The target is an RH1 domain-containing protein from Endopterygota, with the sequence: MPRINYSPYIEKMEETISDLVGEVTVVDVYDIASDIGKECEKIIDQYGADAVTSLMPKVINALELLENLATKNERENTQLHEMQAKISQLENDKLEKAEYRQKFEKELETIEEQWRSETKELVALVSRLQEENRRLLKEQSPNHTYVPIAPTTDNDMLQRLKDSVEKQRDEIRLKEKLLQEKNLDVDNVR

The starting design is a 63-residue minibinder: SEEERARRREARREAREALEEAESSSSSGSGSSEEAYLAYLPAMFYTFLSEEDAESFVRAFLR

Predicted complex (target, then binder):
Amino acid sequence: MPRINYSPYIEKMEETISDLVGEVTVVDVYDIASDIGKECEKIIDQYGADAVTSLMPKVINALELLENLATKNERENTQLHEMQAKISQLENDKLEKAEYRQKFEKELETIEEQWRSETKELVALVSRLQEENRRLLKEQSPNHTYVPIAPTTDNDMLQRLKDSVEKQRDEIRLKEKLLQEKNLDVDNVR
Amino acid sequence: SEEERARRREARREAREALEEAESSSSSGSGSSEEAYLAYLPAMFYTFLSEEDAESFVRAFLR
């Protein structure tokens, strides 16, 4: 039964690639050259330098090819590592912005609910005051003179309050639209 | 270091150019072409070696 532990191979892609390739580094090429040099010394010691003269150009060409390939591979691996780190950074930035956006949207909803509640209470208060004012006016002249409700500064002030409330509602809707547009922009950067 | 490796590649390129130049000027095909190889090949090879290994290799070659 083979004693291969396949579990680390599945979990470590980098280690798997290194095992499969022979990922030859430039250091490995120079180590190979050192070993070849030592064997060449043995041959030269025993048979003279002429014994390796025709071999050495071939060895040099092979070592140069290996060095070029190893250099290219190391450069590509460095670039891949840098790109992976950049992708991870961008993914984290995207998550942070999504979380901030969600928190901001919830905060706006809370503020809008508070403003709607406060506006409702103010409108109800104004309505009660108007009703009581009409009641007090009826008590002043119950029978003899029916005077139509004269428009006064109170009606003008109520109209200004109503306009102010509607203006605030329009501002809230505009901010909601701007927030929705920012959410779409983030999604499109994807 | 990558700078040192780049220097070694440059030195090998220069040695190869010198070898080609020597072969060209002795294009009659006599033994001088082989003499150029014997002069430049060790220099090109020991750029792959550490100083210790290069010194050992040169000593063996000169013997």

The site is a helical surface on the target, where nonpolar residues such as M56, I60 and L63 lie between acidic ones, E41 on one side and E64 and E67 on the other. The binder meets it with three helices. All structures and binding outcomes here are computed rather than measured.

The first variant changes the binder's E to R at position 20 and A to G at position 54. Engineered into the starting design, these mutations are predicted to tighten binding. Neither position holds a steady target contact, before or after, so any effect is presumably indirect. Elsewhere, binder R5 gains a salt bridge to target E74, binder F48 and L49 pick up target E67 and A33 respectively, and binder R9 loses its salt bridge to E67. This variant becomes the running best.

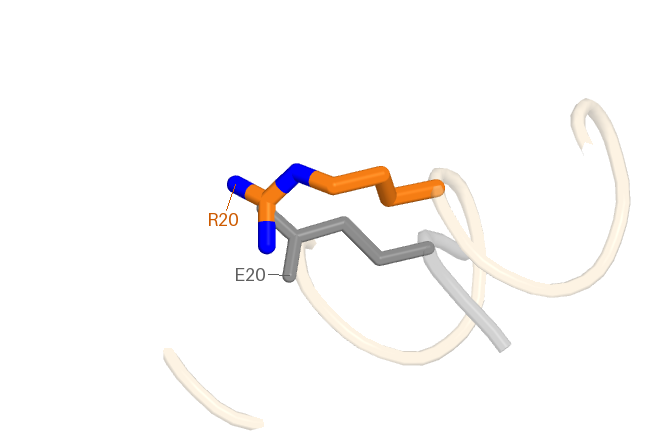
E to R at binder position 20, with no target residue near enough to draw; close-ups show the old side chain in gray, the new in orange and target residues in blue. Dashes in these pictures mark polar contacts in a single prediction; a bond that most other predictions lack is treated as absent in the text.

Against the running best, a variant with R to K at position 5 and F to R at position 45 loses heavily on predicted affinity. No reliable binding pose emerges. Binder F45, in helix 2, had nestled against target I36, G37, M56, I60 and L63. Burying a charge there is a likelier cause than the conservative swap at position 5, though the two are not separated.

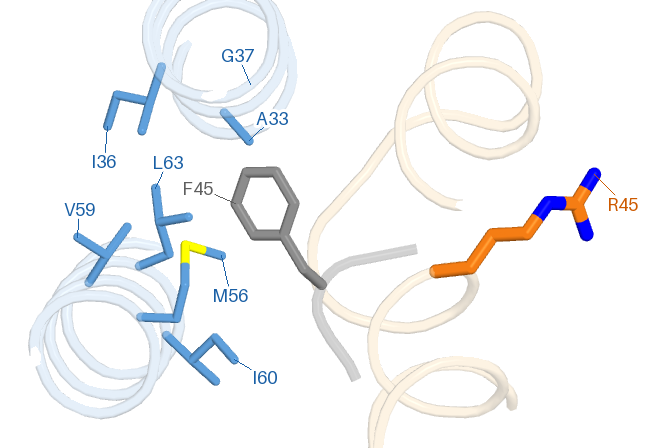
F to R at position 45, overlaid on the earlier pose, with target I36, G37, M56, I60 and L63.

Next come E to K at position 2 and F to K at position 57. The computed verdict is strongly destabilizing for binding, with no dependable pose. Binder E2 had paired with target R75, which lysine would tend to repel. Binder F57, in helix 3, had covered target G37, E41, I44 and M56. Either loss could matter.

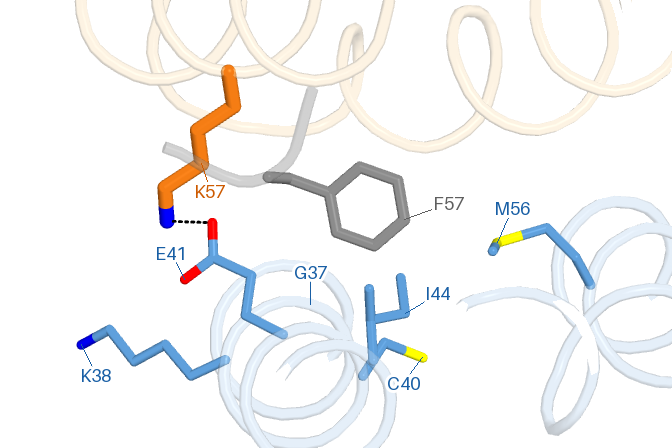
F to K at position 57, with target G37, E41, I44 and M56.

Given F to I at both positions 48 and 57, the model expects greatly diminished binding. It cannot place the binder with confidence. Binder F48, in helix 2, had rested against target A33, L63, E64 and E67. Isoleucine is also hydrophobic, so at least one position seems to need the reach or flat face of a ring.

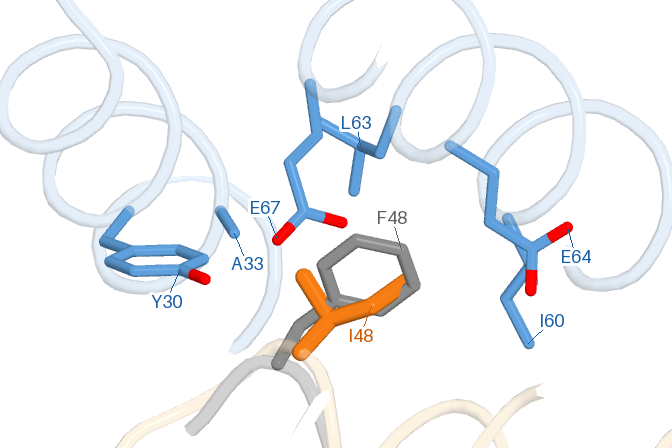
F to I at position 48, with target Y30, A33, L63, E64 and E67.

Engineered into the running best, F to D at position 45 and D to N at position 53 are predicted to loosen binding sharply. The pose becomes uncertain. Binder D53 had hydrogen-bonded to target S34, as asparagine also could. Suspicion falls on position 45, where a charge of either sign appears ill suited to the nonpolar surroundings.

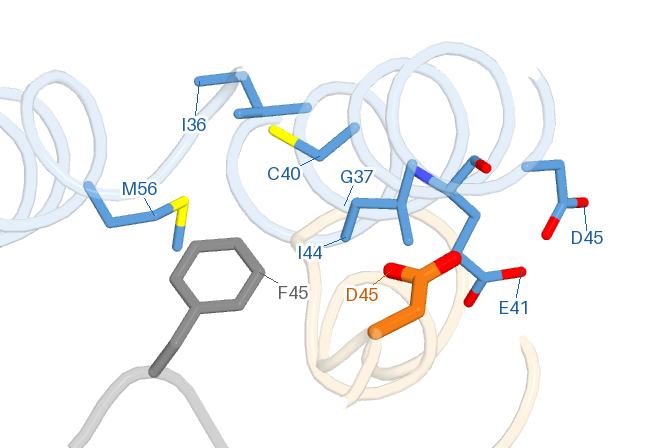
F to D at position 45, overlaid on the earlier pose, with target I36, G37, C40 and M56.

The variant with R to K at position 9 and D to S at position 53 roughly ties the running best on predicted affinity. Binder R9 had sat near the like charge of target R75, whereas K9 leans on target E67 and hydrogen-bonds to N68. Binder S53 only grazes target S34 and E41, suggesting that the original hydrogen bond is dispensable or its loss offset. Neither mutation is kept.

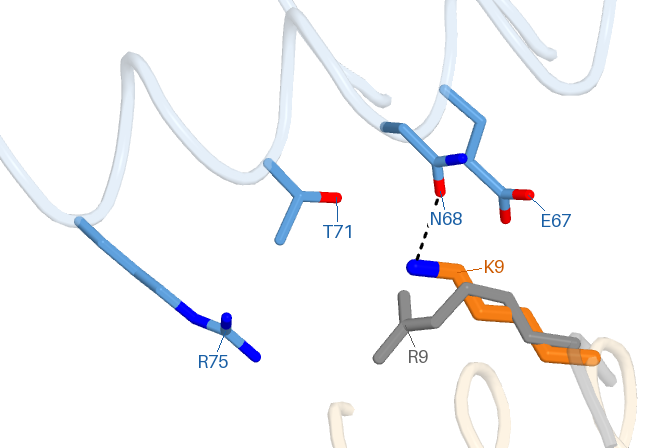
R to K at position 9, with target E67, N68, T71 and R75.

For R to W at position 5 with F to N at position 48, the predicted verdict is severely destabilizing for binding. No trustworthy pose is found. Asparagine is too small and polar to reproduce the packing of binder F48 on target L63, while tryptophan gives up the salt bridge to target E74 and may crowd target V26.

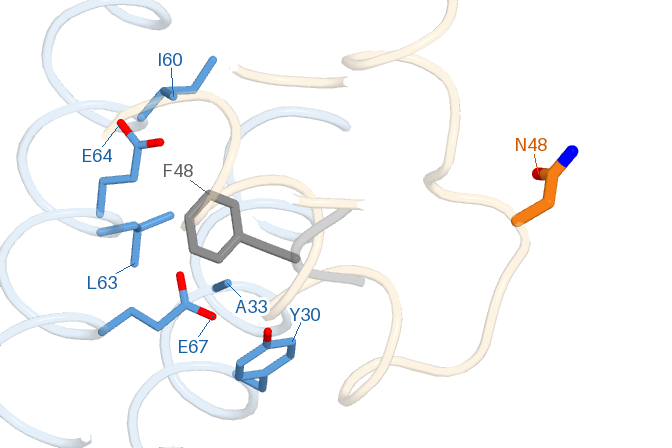
F to N at position 48, overlaid on the earlier pose, with target A33, L63, E64 and E67.

Given L to Y at position 49 and S to P at position 56, binding is expected to be much diminished. The complex is no longer confidently modelled. Binder L49, in a loop, had lain close against target A33 and S34, where tyrosine may not fit. Proline removes the hydrogen bond from binder S56 to target E41 and could distort helix 3.

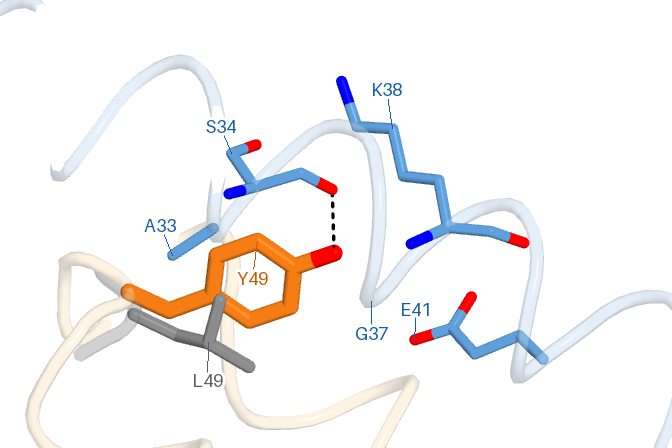
L to Y at position 49, with target A33, S34, G37 and K38.

Introduced together, R to K at position 12 and L to N at position 49 loosen predicted binding drastically. Again the pose is unresolved. Binder R12 had bridged target E64 and E67, which lysine's smaller charged group may do less well. Asparagine, meanwhile, replaces a nonpolar contact with target A33.

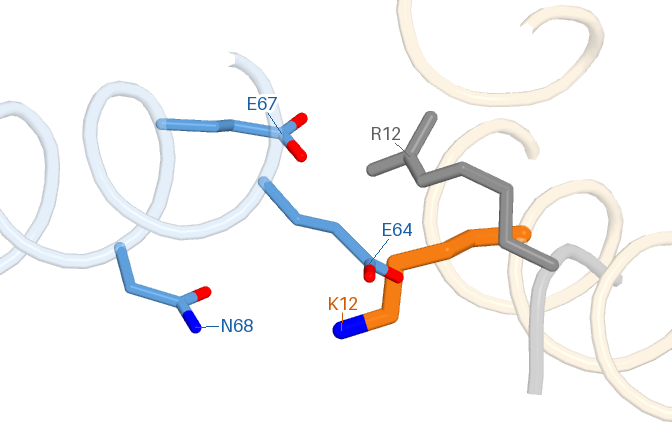
R to K at position 12, overlaid on the earlier pose, with target E64, E67 and N68.

A variant with R to Y at position 9 and D to Y at position 53 loses to the running best on predicted affinity by a wide margin. It has no convincing pose. These positions tolerated lysine and serine, so the difficulty may be fitting rigid rings near target E67 or S34.

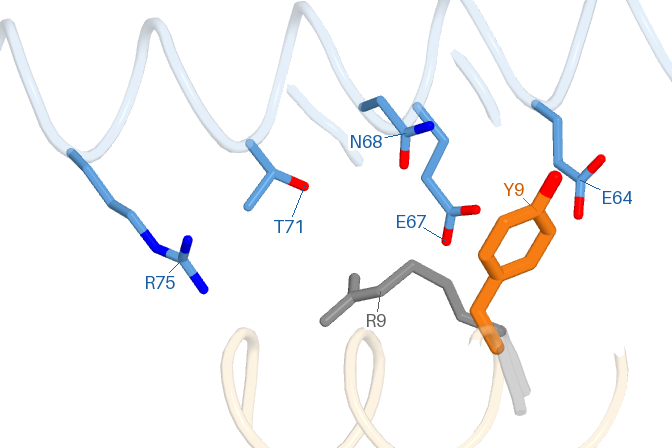
R to Y at position 9, overlaid on the earlier pose, with target E64, E67, N68 and R75.

For R to V at position 5 with S to R at position 30, the computed verdict is stabilizing for binding. Binder V5, in helix 1, gives up the salt bridge to target E74 but extends its packing from target V26 to Y30 and E67. Binder R9 now pairs with target E67 and hydrogen-bonds to N68, while binder R16 loses a hydrogen bond to target N61. Binder position 30 makes no steady contact, so valine's compact fit is the plausible, though unproven, explanation. Both mutations enter the running best.

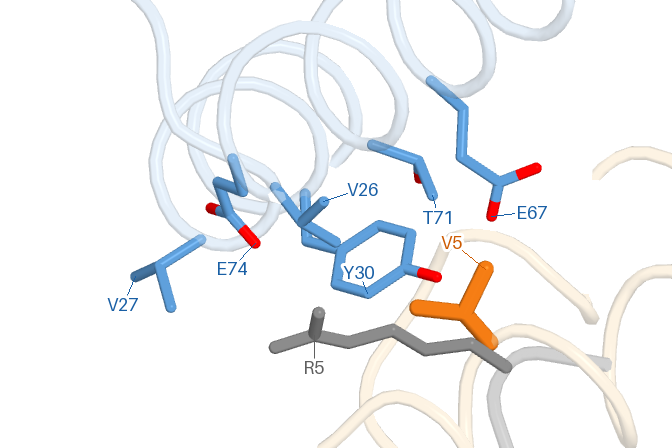
R to V at position 5, with target V26, Y30, E67 and E74.

Given S to A at position 26 and Y to E at position 37, the model expects essentially unaltered binding. The binder's loop position 26 stays clear of the target. Binder Y37 had touched target P57, and glutamate does not; binder L41 also slips off target M56. These contacts appear peripheral. The running best stands.

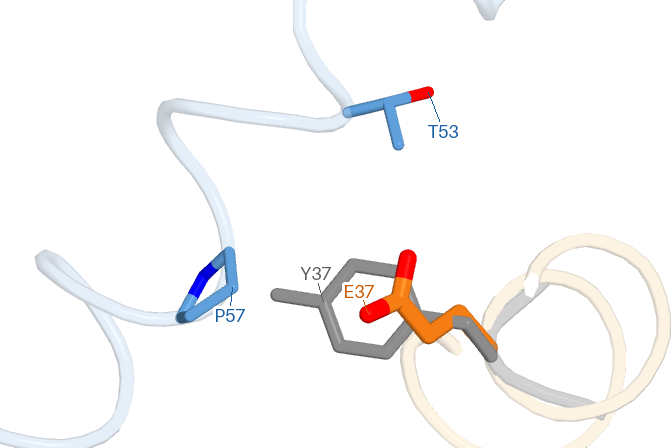
Y to E at position 37, with target T53 and P57.

Engineered into the running best, V to R at position 5 and M to Y at position 44 are predicted to loosen binding greatly. Binder R5 recovers target E74 but leaves Y30 and E67. Binder Y44 keeps methionine's contact with target I60 and adds a hydrogen bond to E64. However, binder R12 loses its salt bridge to E64, and binder R9 its bonds to E67 and N68. A new hydrogen bond may be a poor trade if it disturbs an existing network.

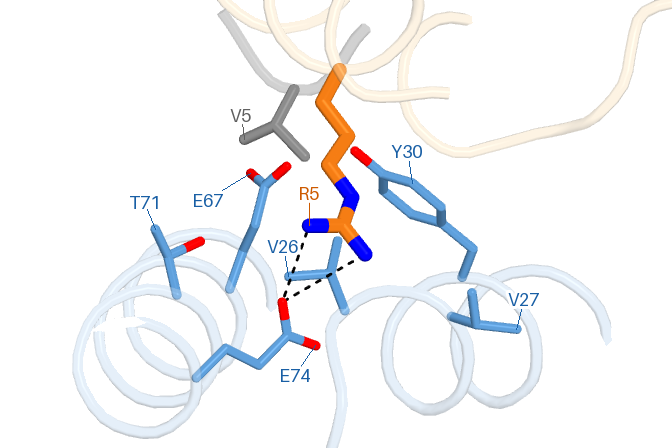
V to R at position 5, with target V26, Y30, E67 and E74.

Against the running best, the variant with V to S at position 5 and R to Y at position 8 loses on predicted affinity. Binder S5 hydrogen-bonds to target Y30 but abandons valine's packing, and binder Y8 fails to keep arginine's contact with that ring. The salt bridge from binder E2 to target R75 also goes. Nonpolar cover around target V26 and Y30 seems more useful than the added bond.

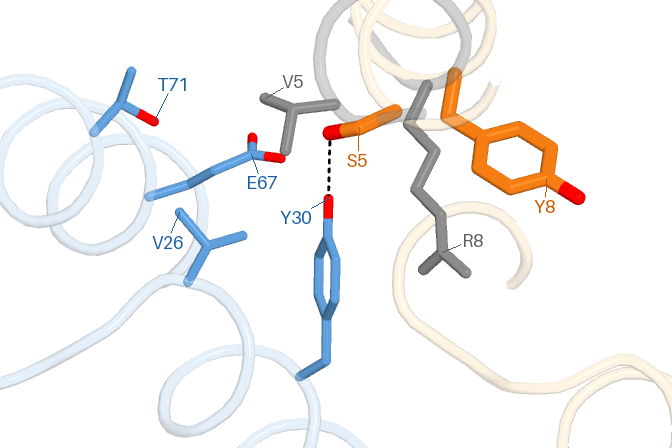
V to S at position 5 and R to Y at position 8, with target V26, Y30 and E67.

For S to K at position 56 with F to K at position 57, the predicted verdict is strongly destabilizing for binding. Binder K56 loses serine's hydrogen bond to target E41. Binder K57 forms a salt bridge with E41 and touches target G37 and K38, but uncovers I44 and M56. Charge pairing apparently cannot repay these losses.

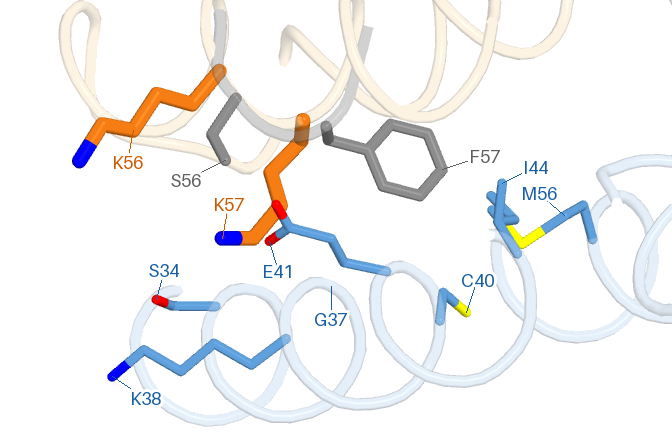
S to K at position 56 and F to K at position 57, with target G37, K38, E41, I44 and M56.

Given A to M at position 11 and V to S at position 58, the model expects improved binding. Neither position steadily touches the target, before or after. Binder F61 gains target V52, while binder R12 and F48 lose packing against target E64 and A33 respectively. These shifts do not clearly explain the gain. Both mutations join the running best.

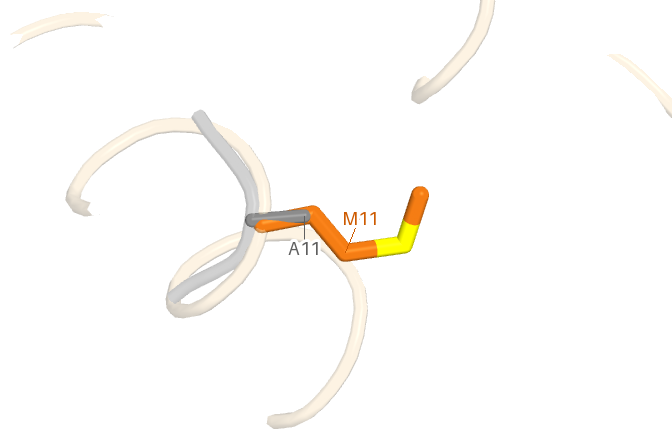
A to M at position 11, with no target residue near enough to draw.

Built into the running best, E to M at position 2 and L to I at position 41 are predicted to preserve binding. Binder M2 trades the salt bridge with target R75 for packing on T71 and E74, and binder I41 touches target M56 and P57 as leucine did. The exchanges appear about even, and neither is kept.

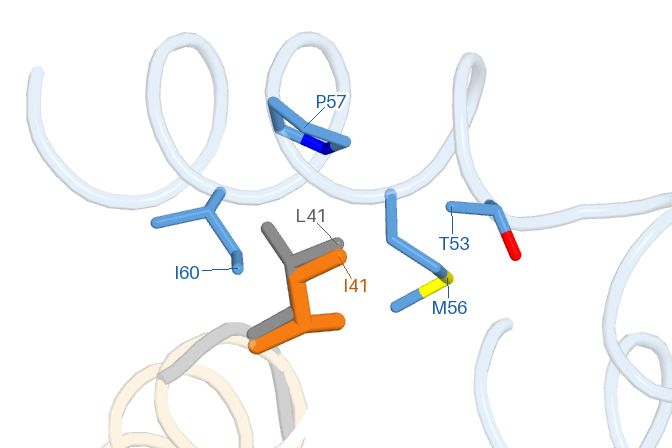
L to I at position 41, with target T53, M56, P57 and I60.

The overall best design thus carries R to V at position 5, A to M at 11, E to R at 20, S to R at 30, A to G at 54 and V to S at 58. It has a confidently modelled interface and is predicted to bind far better than the start.

Its sequence is: SEEEVARRREMRREAREALREAESSSSSGRGSSEEAYLAYLPAMFYTFLSEEDGESFSRAFLR

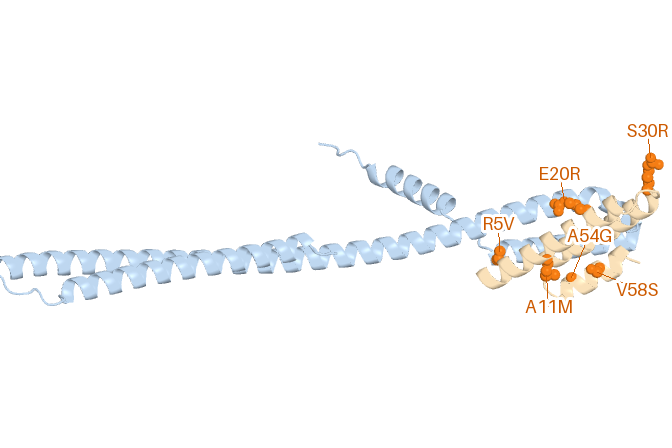
The final complex, with the target in pale blue, the binder in pale orange and side chains that differ from the start as orange spheres.

For this target, the predictions favor an aromatic core: binder F45 against target I36, G37, M56, I60 and L63, binder F48 beside target Y30 and L63, and binder F57 over target I44 and M56. The binder's M44, L49 and F61 extend that nonpolar surface. Along helix 1, they favor compact, hydrophobic V5 by target V26, R8 against target Y30, and basic side chains at 9, 12 and 16 facing target E64 and E67. Binder S56 supplies a small hydrogen-bonding partner for target E41, while binder positions 2, 37, 41 and 53 allow some variation.

The predictions argue against charged or smaller replacements for the core phenylalanines, proline in helix 3, and new polar bonds bought at the cost of packing. Added rings at binder positions 5, 8, 9, 44, 49 and 53 also appear only in variants with weaker predicted binding. Because every variant pairs two mutations, each of these preferences remains an inference.